Interviewer: The target is a DUF4224 domain-containing protein from Comamonadaceae.

Target sequence: MSDLTLSPDEIAAITGYRSSTRQLNQLHARGFVRAYIGPRGVVLERAHYEAVCRGEYDKRPERKAANLDFLRVGRSVA

Starting nanobody sequence: QVQLQESGGGLVQAGGSLRLSCAASGTTDNIADTGWYRQAPGKERELVASITRGGFIYYADSVKGRFTISRDNAKNTVYLQMNSLKPEDTAVYYCAVWEDDPENPDVDDVYWGQGTQVTVSS

The predicted pose of the binder on its target:
Amino acid sequence: MSDLTLSPDEIAAITGYRSSTRQLNQLHARGFVRAYIGPRGVVLERAHYEAVCRGEYDKRPERKAANLDFLRVGRSVA
Amino acid sequence: QVQLQESGGGLVQAGGSLRLSCAASGTTDNIADTGWYRQAPGKERELVASITRGGFIYYADSVKGRFTISRDNAKNTVYLQMNSLKPEDTAVYYCAVWEDDPENPDVDDVYWGQGTQVTVSS
């Protein structure tokens, strides 16, 4: 019944934005870490959306934090 | 009026490496959401890798572990390091930058480079 990804209208409805950059930023802040901007706009898998909304998706933060630590945030103000 | 200049493409043998650069010039003070896309002959353009304003990185499954996106904010430049290249990676690679309008949050501008050819021979 459901398509594999949310439609553009569904993404606009759940985010309240038409801008792809603002849609993606909000989705990431709400835990939709698999969302990205494809050539035709934001892509969000329906299974991922449903899992996050029902609280069934584990939040596994180690992948992102390690990348940011490598960028040496503390040196940026020198 | 943002201008994107891609460089670093070329011909390389399978297993080799290339580093693509996308330098933004014109009026961009901030690195916005940036991505590398590719289009092979007879196929649709697809995302390869992206990095958001906040530093979140995404890779297509076909390139995970082989490609690395990075950003140098001081140079307004985004890089794509491509290792372990395969003939299937042959395509025109484009960078794109999304820039939001701070006075109109329902609009963003998309800028595309002209593309750089990557050819991986077997």

Designer: All structures and binding changes here come from a model's predictions, not from measurements.

Interviewer: Numbering each chain sequentially, the first binder edit is Y to E at position 58, in CDR2. The tyrosine rests against target Y36. What happens?

Designer: The edit is predicted to impair binding severely, and the binder can't be placed reliably. A charged glutamate is probably a poor substitute for a ring against that aromatic neighbour. The starting design remains the current lead.

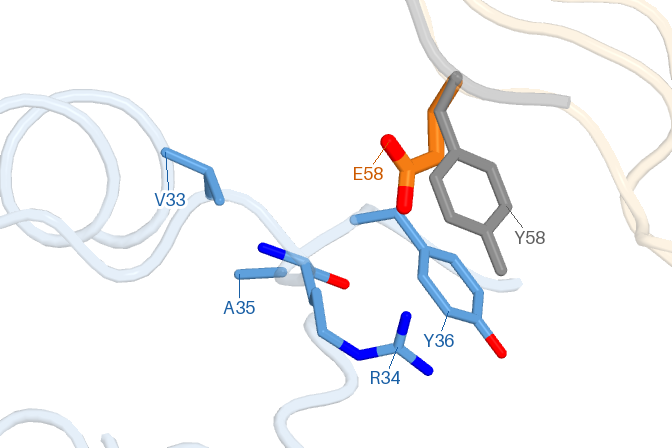
Y to E at position 58 near target R34 and Y36, with the old side chain gray, the new one orange and target residues blue. These views use one predicted model apiece and draw its polar contacts as dashes; some don't hold up in repeat predictions, and the text doesn't count them.

Interviewer: What about D to N at position 33, in CDR1, with F to Y at position 56, in CDR2? The aspartate touches target T21, the phenylalanine target H28 and V33.

Designer: Together they greatly impair predicted binding, leaving no trustworthy pose. The added hydroxyl may fit poorly beside target V33, but either edit could be responsible.

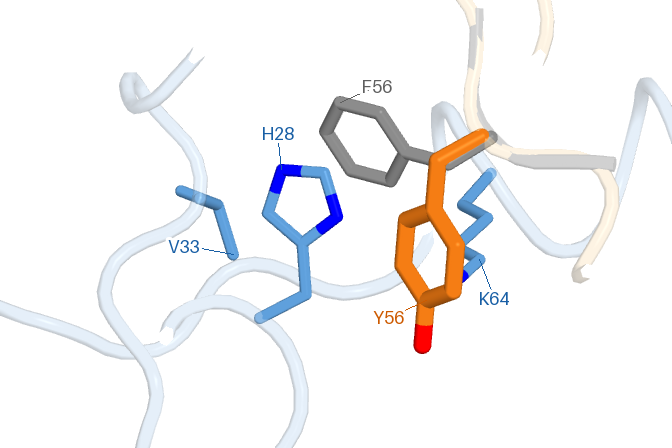
F to Y at position 56, near target H28 and V33.

Interviewer: And F to L at position 56 with D to G at position 100? Binder F56 meets those same neighbours, while D100, in CDR3, forms a salt bridge with target R22.

Designer: This pair is also predicted to impair binding sharply, with no reliable placement. Losing the flat ring, losing the charge or loosening the loop might each contribute.

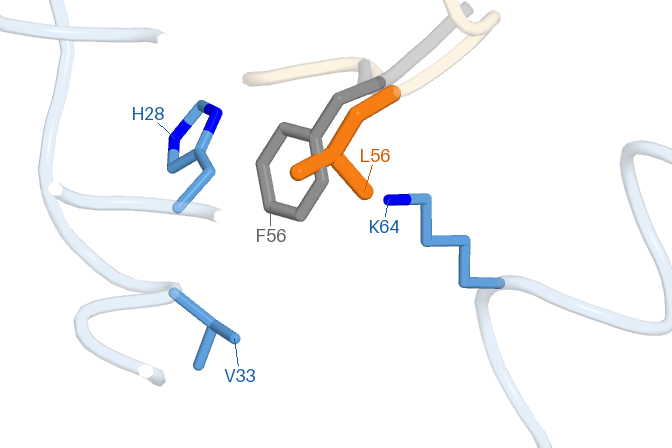
F to L at position 56, near target H28 and V33.

Interviewer: Suppose the only edit is D to P at position 100, that partner of target R22.

Designer: That is predicted to improve binding, and the variant becomes the current lead. Proline only grazes target T21 and R22, but binder D108 gains packing against T21. Binder K64 also nears the similarly charged target R34. Proline may hold the loop in a shape that makes up for the lost salt bridge.

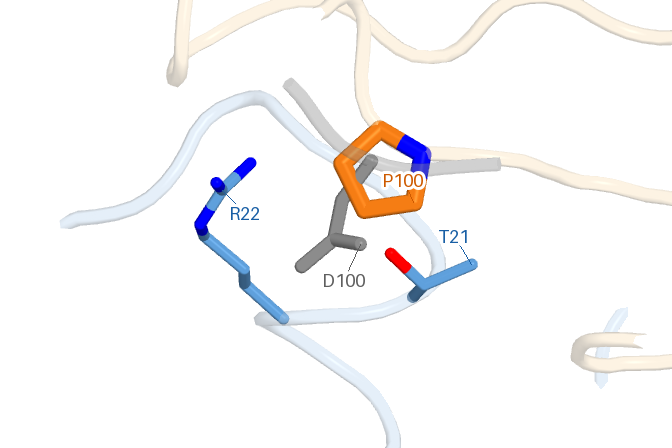
D to P at position 100, near target T21 and R22.

Interviewer: Next is Y to R at position 58 with P to A at position 100. The tyrosine now lies against target R34 and Y36, and the proline brushes target T21 and R22.

Designer: The variant is predicted to impair binding. Arginine keeps both neighbours and hydrogen-bonds to the backbone of target R34, while alanine skims target T21. Binder D33 and W112 gain contact with target I37 and P39, respectively. Repulsion between the arginines, or a looser loop, may outweigh those gains.

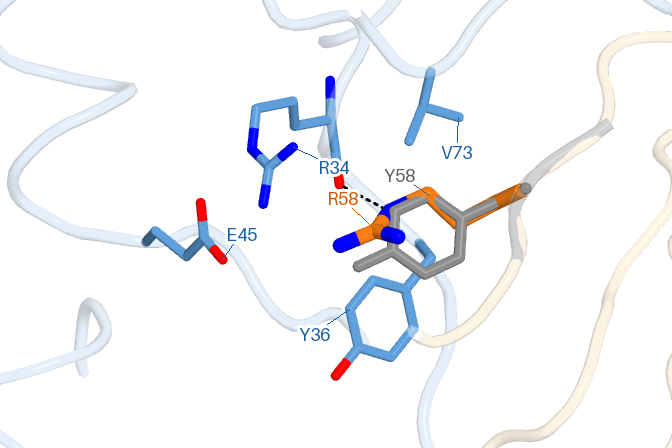
Y to R at position 58, near target R34 and Y36.

Interviewer: How does P to I at position 100 fare, given the proline's light contact with target T21 and R22?

Designer: Predicted binding is strongly impaired, and no dependable pose emerges. Isoleucine is bulkier and lacks proline's backbone constraint, so it may not support the same loop shape.

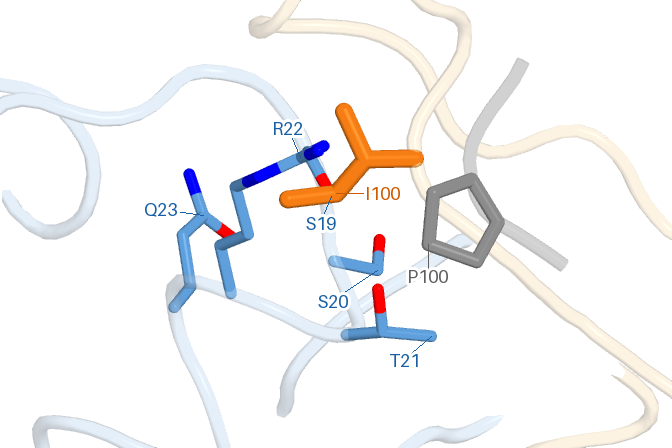
P to I at position 100, near target T21 and R22.

Interviewer: Also in CDR3, take P to W at position 105 with D to H at position 108. The proline's backbone hydrogen-bonds to target R22, and the aspartate bonds to target S19, S20 and T21.

Designer: They are predicted to impair binding heavily, and the complex becomes uncertain. Histidine probably can't reproduce the aspartate's hydrogen bonds, and tryptophan may distort the loop, though the effects can't be separated.

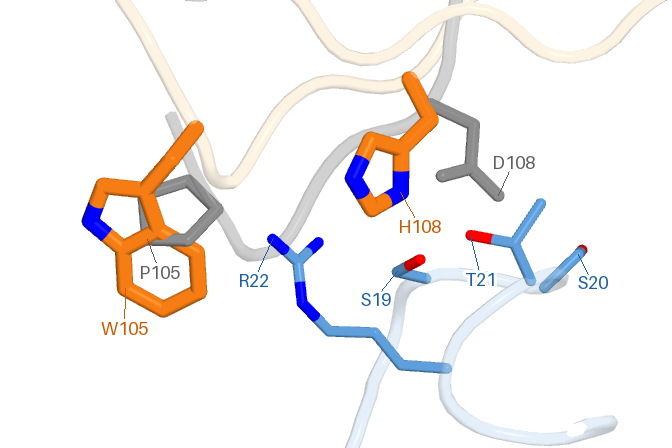
P to W at position 105 and D to H at position 108, near target S19 through R22.

Interviewer: What about P to R at position 105 alone, where the backbone meets target R22?

Designer: That greatly impairs predicted binding too, with no credible pose. It frees the backbone and puts a positive charge near target R18 and R22, either of which could unsettle the loop.

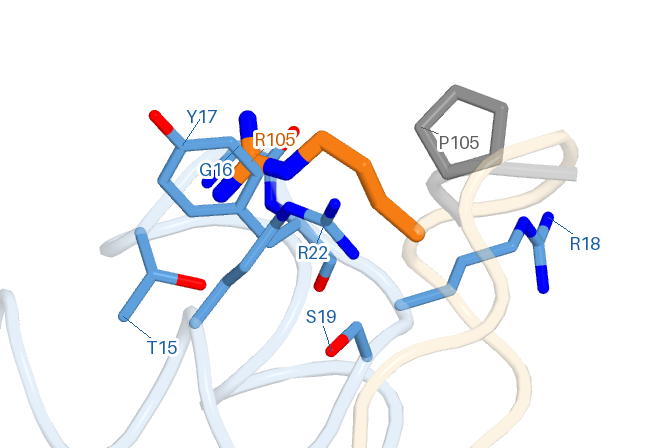
P to R at position 105, near target Y17, R18 and R22.

Interviewer: Back at the ring touching target H28 and V33, what does F to M at position 56 do?

Designer: Methionine is predicted to impair binding severely, leaving the binder's placement unclear. This single edit suggests that being hydrophobic isn't enough here, and that the rigid, flat ring matters.

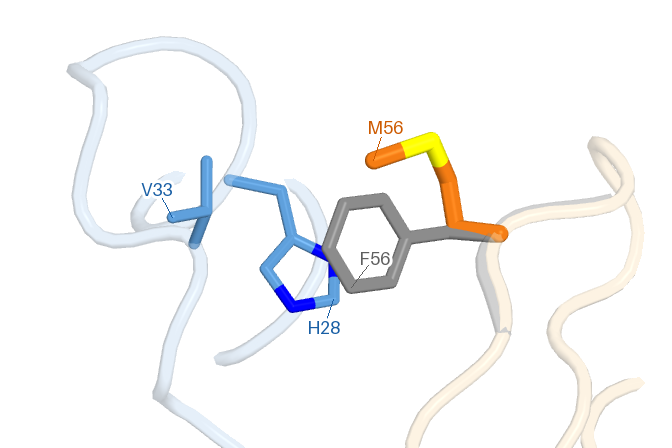
F to M at position 56, near target H28 and V33.

Interviewer: Nearby in CDR2 is T to R at position 52. The threonine only just reaches target L24 and H28.

Designer: Binding is predicted to be greatly impaired, and there is no reliable structure to inspect. A long, charged side chain may not fit where the small threonine sits.

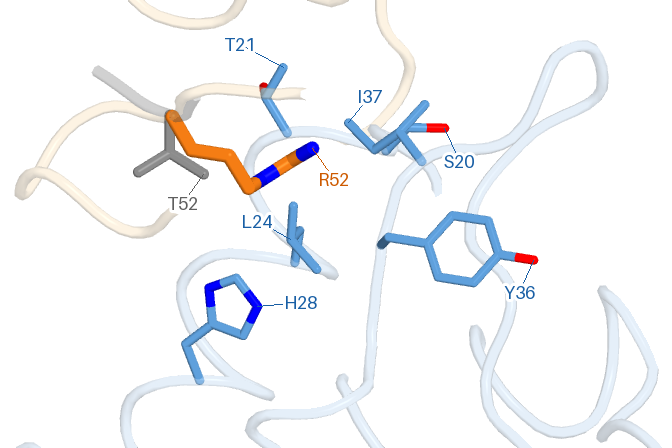
T to R at position 52, near target L24 and H28.

Interviewer: Now D to L at position 33 with Y to F at position 58. The aspartate contacts target T21, and the tyrosine target R34 and Y36.

Designer: This variant is predicted to improve binding greatly, and both edits enter the current lead. Leucine settles against target I37, and phenylalanine keeps the tyrosine's neighbours. Binder A32 now packs against target T21, and binder D108 against target S20. Giving target I37 a hydrophobic partner is a plausible reason, although neither edit is tested alone.

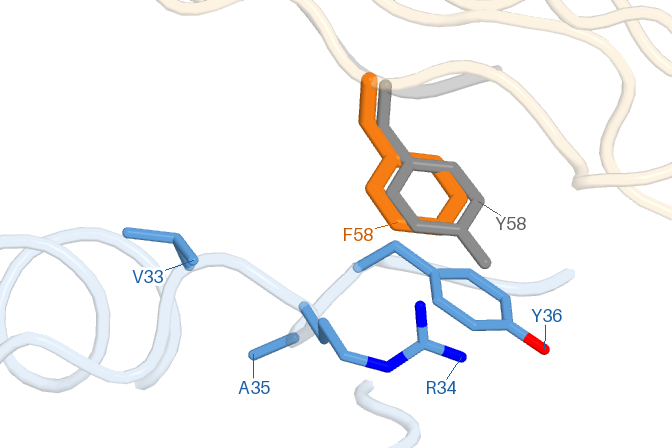
Y to F at position 58, near target R34 and Y36.

Interviewer: And D to N at position 101, a CDR3 residue with no consistent target contact at this stage?

Designer: Predicted binding is essentially unchanged, so the current lead keeps its aspartate. Asparagine finds no lasting partner either, which suggests the charge matters little in this pose.

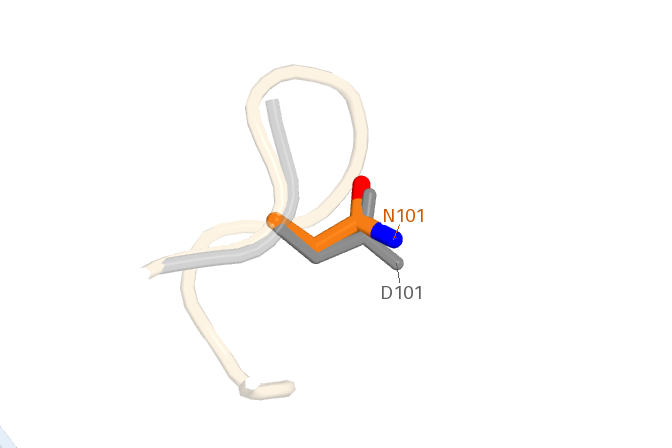
D to N at position 101, with no target residue close enough to draw.

Interviewer: What follows from P to A at position 100 with D to S at position 108? The proline grazes target T21, while the aspartate hydrogen-bonds along target S19 through T21.

Designer: The pair is predicted to impair binding sharply. Alanine brushes target T21 and R22, and serine makes no stable contact. I suspect the lost hydrogen bonds, since aspartate suits the exposed backbone amides at the start of a helix, but alanine may contribute.

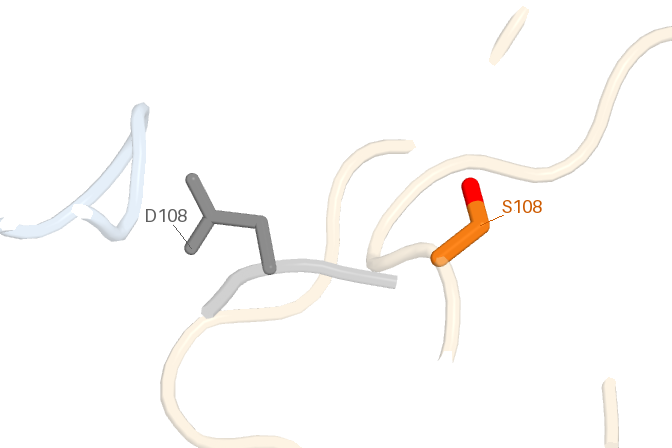
D to S at position 108, with no target residue close enough to draw.

Interviewer: Consider P to I at position 105 with D to R at position 106. The proline's backbone bonds to target R22, and the aspartate lies against target R18.

Designer: These edits severely impair predicted binding, and no convincing pose remains. The target's arginines probably repel the new one, though losing proline could also reshape the loop.

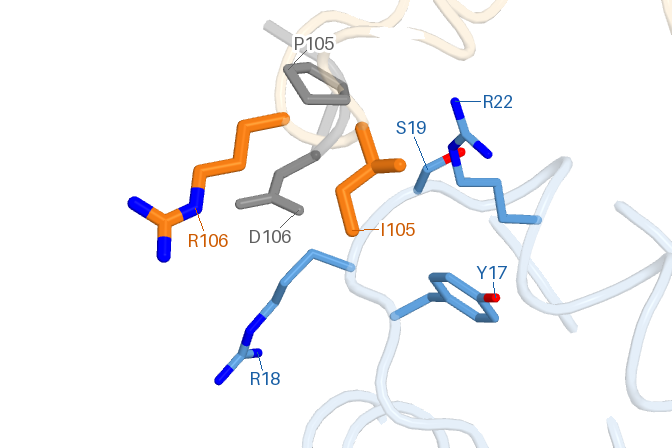
P to I at position 105 and D to R at position 106, near target R18 and R22.

Interviewer: How about T to Y at position 52, where threonine now just skims target L24?

Designer: Tyrosine is predicted to impair binding greatly. It touches and hydrogen-bonds to target N25, but the binder shifts. Together with the arginine result, this suggests there is little room for a large side chain.

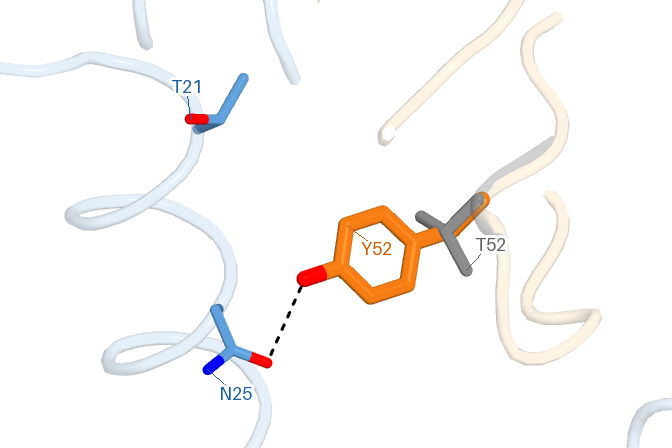
T to Y at position 52, near target T21 and N25.

Interviewer: Next, P to D at position 100 comes with N to G at position 104. The proline lightly touches target T21, and the asparagine, also in CDR3, has no regular partner.

Designer: The combination is predicted to improve binding and becomes the current lead. The pose shifts, binder D100 regains its salt bridge to target R22, and the glycine's backbone bonds to that arginine too. Binder D106 gains packing against target Y17 and hydrogen bonds to the backbone of R18 and S19. Binder D108 loses its contacts with target S19 and its packing against S20. Glycine may permit a turn that makes aspartate useful at position 100, where proline was favored earlier, but neither edit is isolated here.

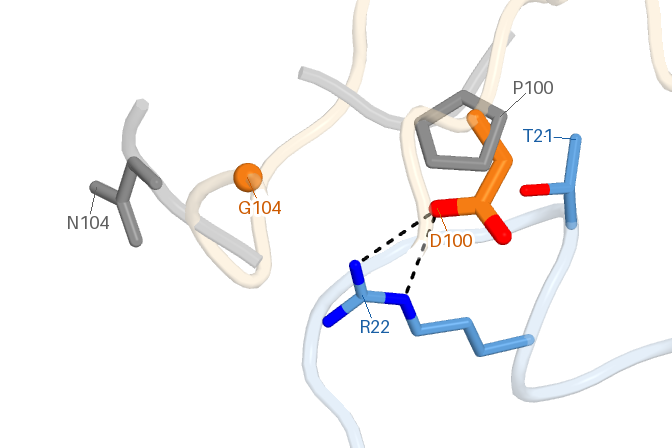
P to D at position 100 and N to G at position 104, near target T21 and R22.

Interviewer: What does D to T at position 106 do? That aspartate now contacts target Y17, R18 and S19 and forms a salt bridge with R22.

Designer: It is predicted to impair binding strongly. Threonine scarcely reaches target R18 and S19, the pose moves, and binder G104 loses its bond to target R22, although binder D108 recovers target S19. The carboxylate seems to anchor this stretch of loop.

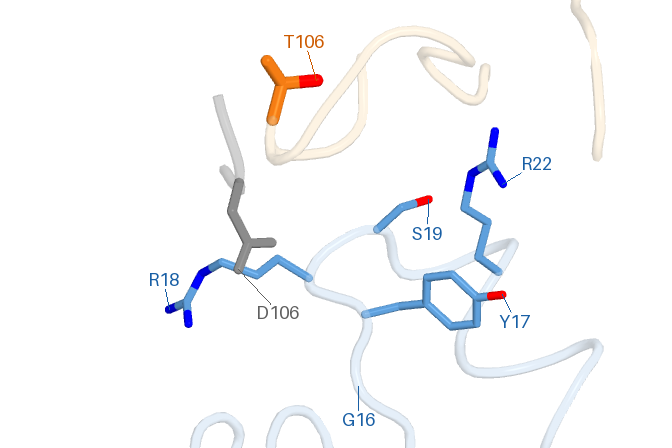
D to T at position 106, near target Y17, R18, S19 and R22.

Interviewer: And G to L at position 104, whose backbone bonds to target R22?

Designer: Leucine impairs predicted binding. In a shifted pose it merely brushes target R22. Binder D100 loses its salt bridge and binder D106 leaves target Y17, while binder D108 gains packing against target S19 and S20. The loop probably needs glycine's backbone freedom to close around the arginine.

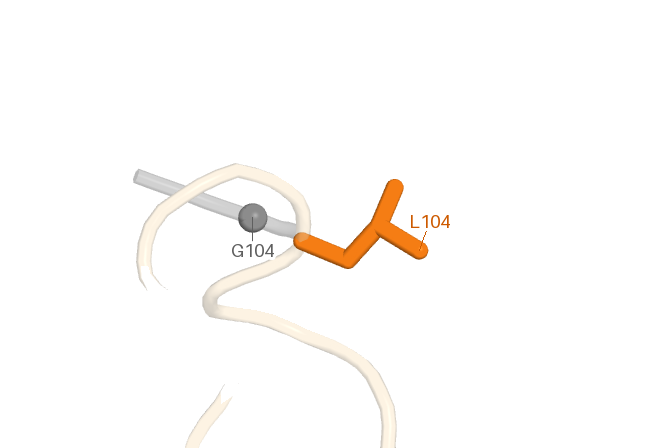
G to L at position 104, with no target residue close enough to draw.

Interviewer: What about F to Y at position 58 with G to D at position 104? The ring sits against target R34 and Y36, and the glycine bonds to target R22.

Designer: Binding is predicted to be heavily impaired. Tyrosine keeps the ring's contacts, but the new aspartate hardly reaches target R22 and the pose changes. Binder D100 trades its salt bridge for a hydrogen bond to target T21. Binder P105 picks up target Y17 and S19, while binder D106 loses target Y17 and its bond to R18. Losing glycine may again rearrange the loop, though the added hydroxyl could matter too.

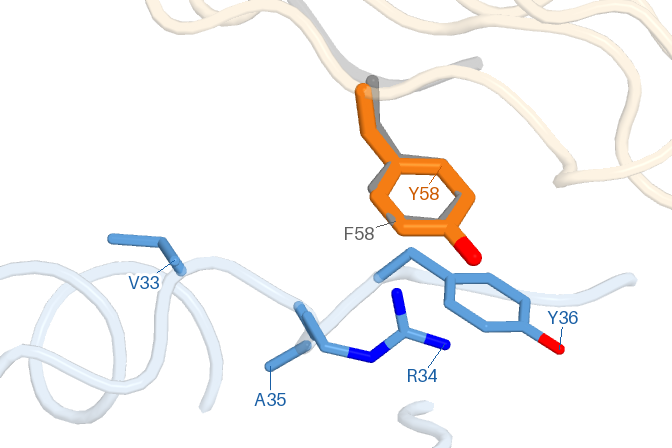
F to Y at position 58, near target R34 and Y36.

Interviewer: Which design comes out best overall?

Designer: The current lead, which carries D to L at position 33, Y to F at position 58 and N to G at position 104, with position 100 back at aspartate. It is predicted to bind far better than the start, with a confidently modelled interface.

Final sequence: QVQLQESGGGLVQAGGSLRLSCAASGTTDNIALTGWYRQAPGKERELVASITRGGFIFYADSVKGRFTISRDNAKNTVYLQMNSLKPEDTAVYYCAVWEDDPEGPDVDDVYWGQGTQVTVSS

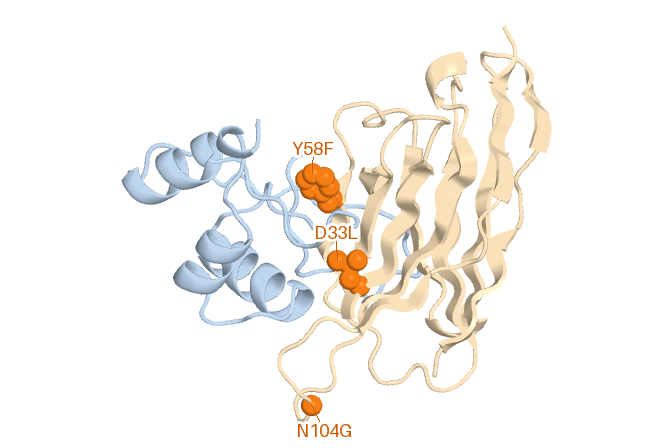
The whole final complex, with the target pale blue, the binder pale orange and side chains that differ from the start as orange spheres.

Interviewer: What does this target want from a binder?

Designer: The predictions favor hydrophobic packing beside an acidic loop. The packing uses binder F56 against target H28 and V33, binder F58 against target R34 and Y36, and binder L33 against target I37. Binder Y37, L47, W98 and W112 add contacts along target Y36 through P39, though no edit tests them.

In CDR3, they favor aspartates at positions 100, 106 and 108, facing target R22 and the backbone from R18 to S20. Glycine at 104 and proline at 105 appear to shape that loop, and the best residue at 100 seems to depend on its surroundings.

They argue against bulk at binder position 52, nonaromatic replacements at 56 or 58, and positive charges near the target's arginines.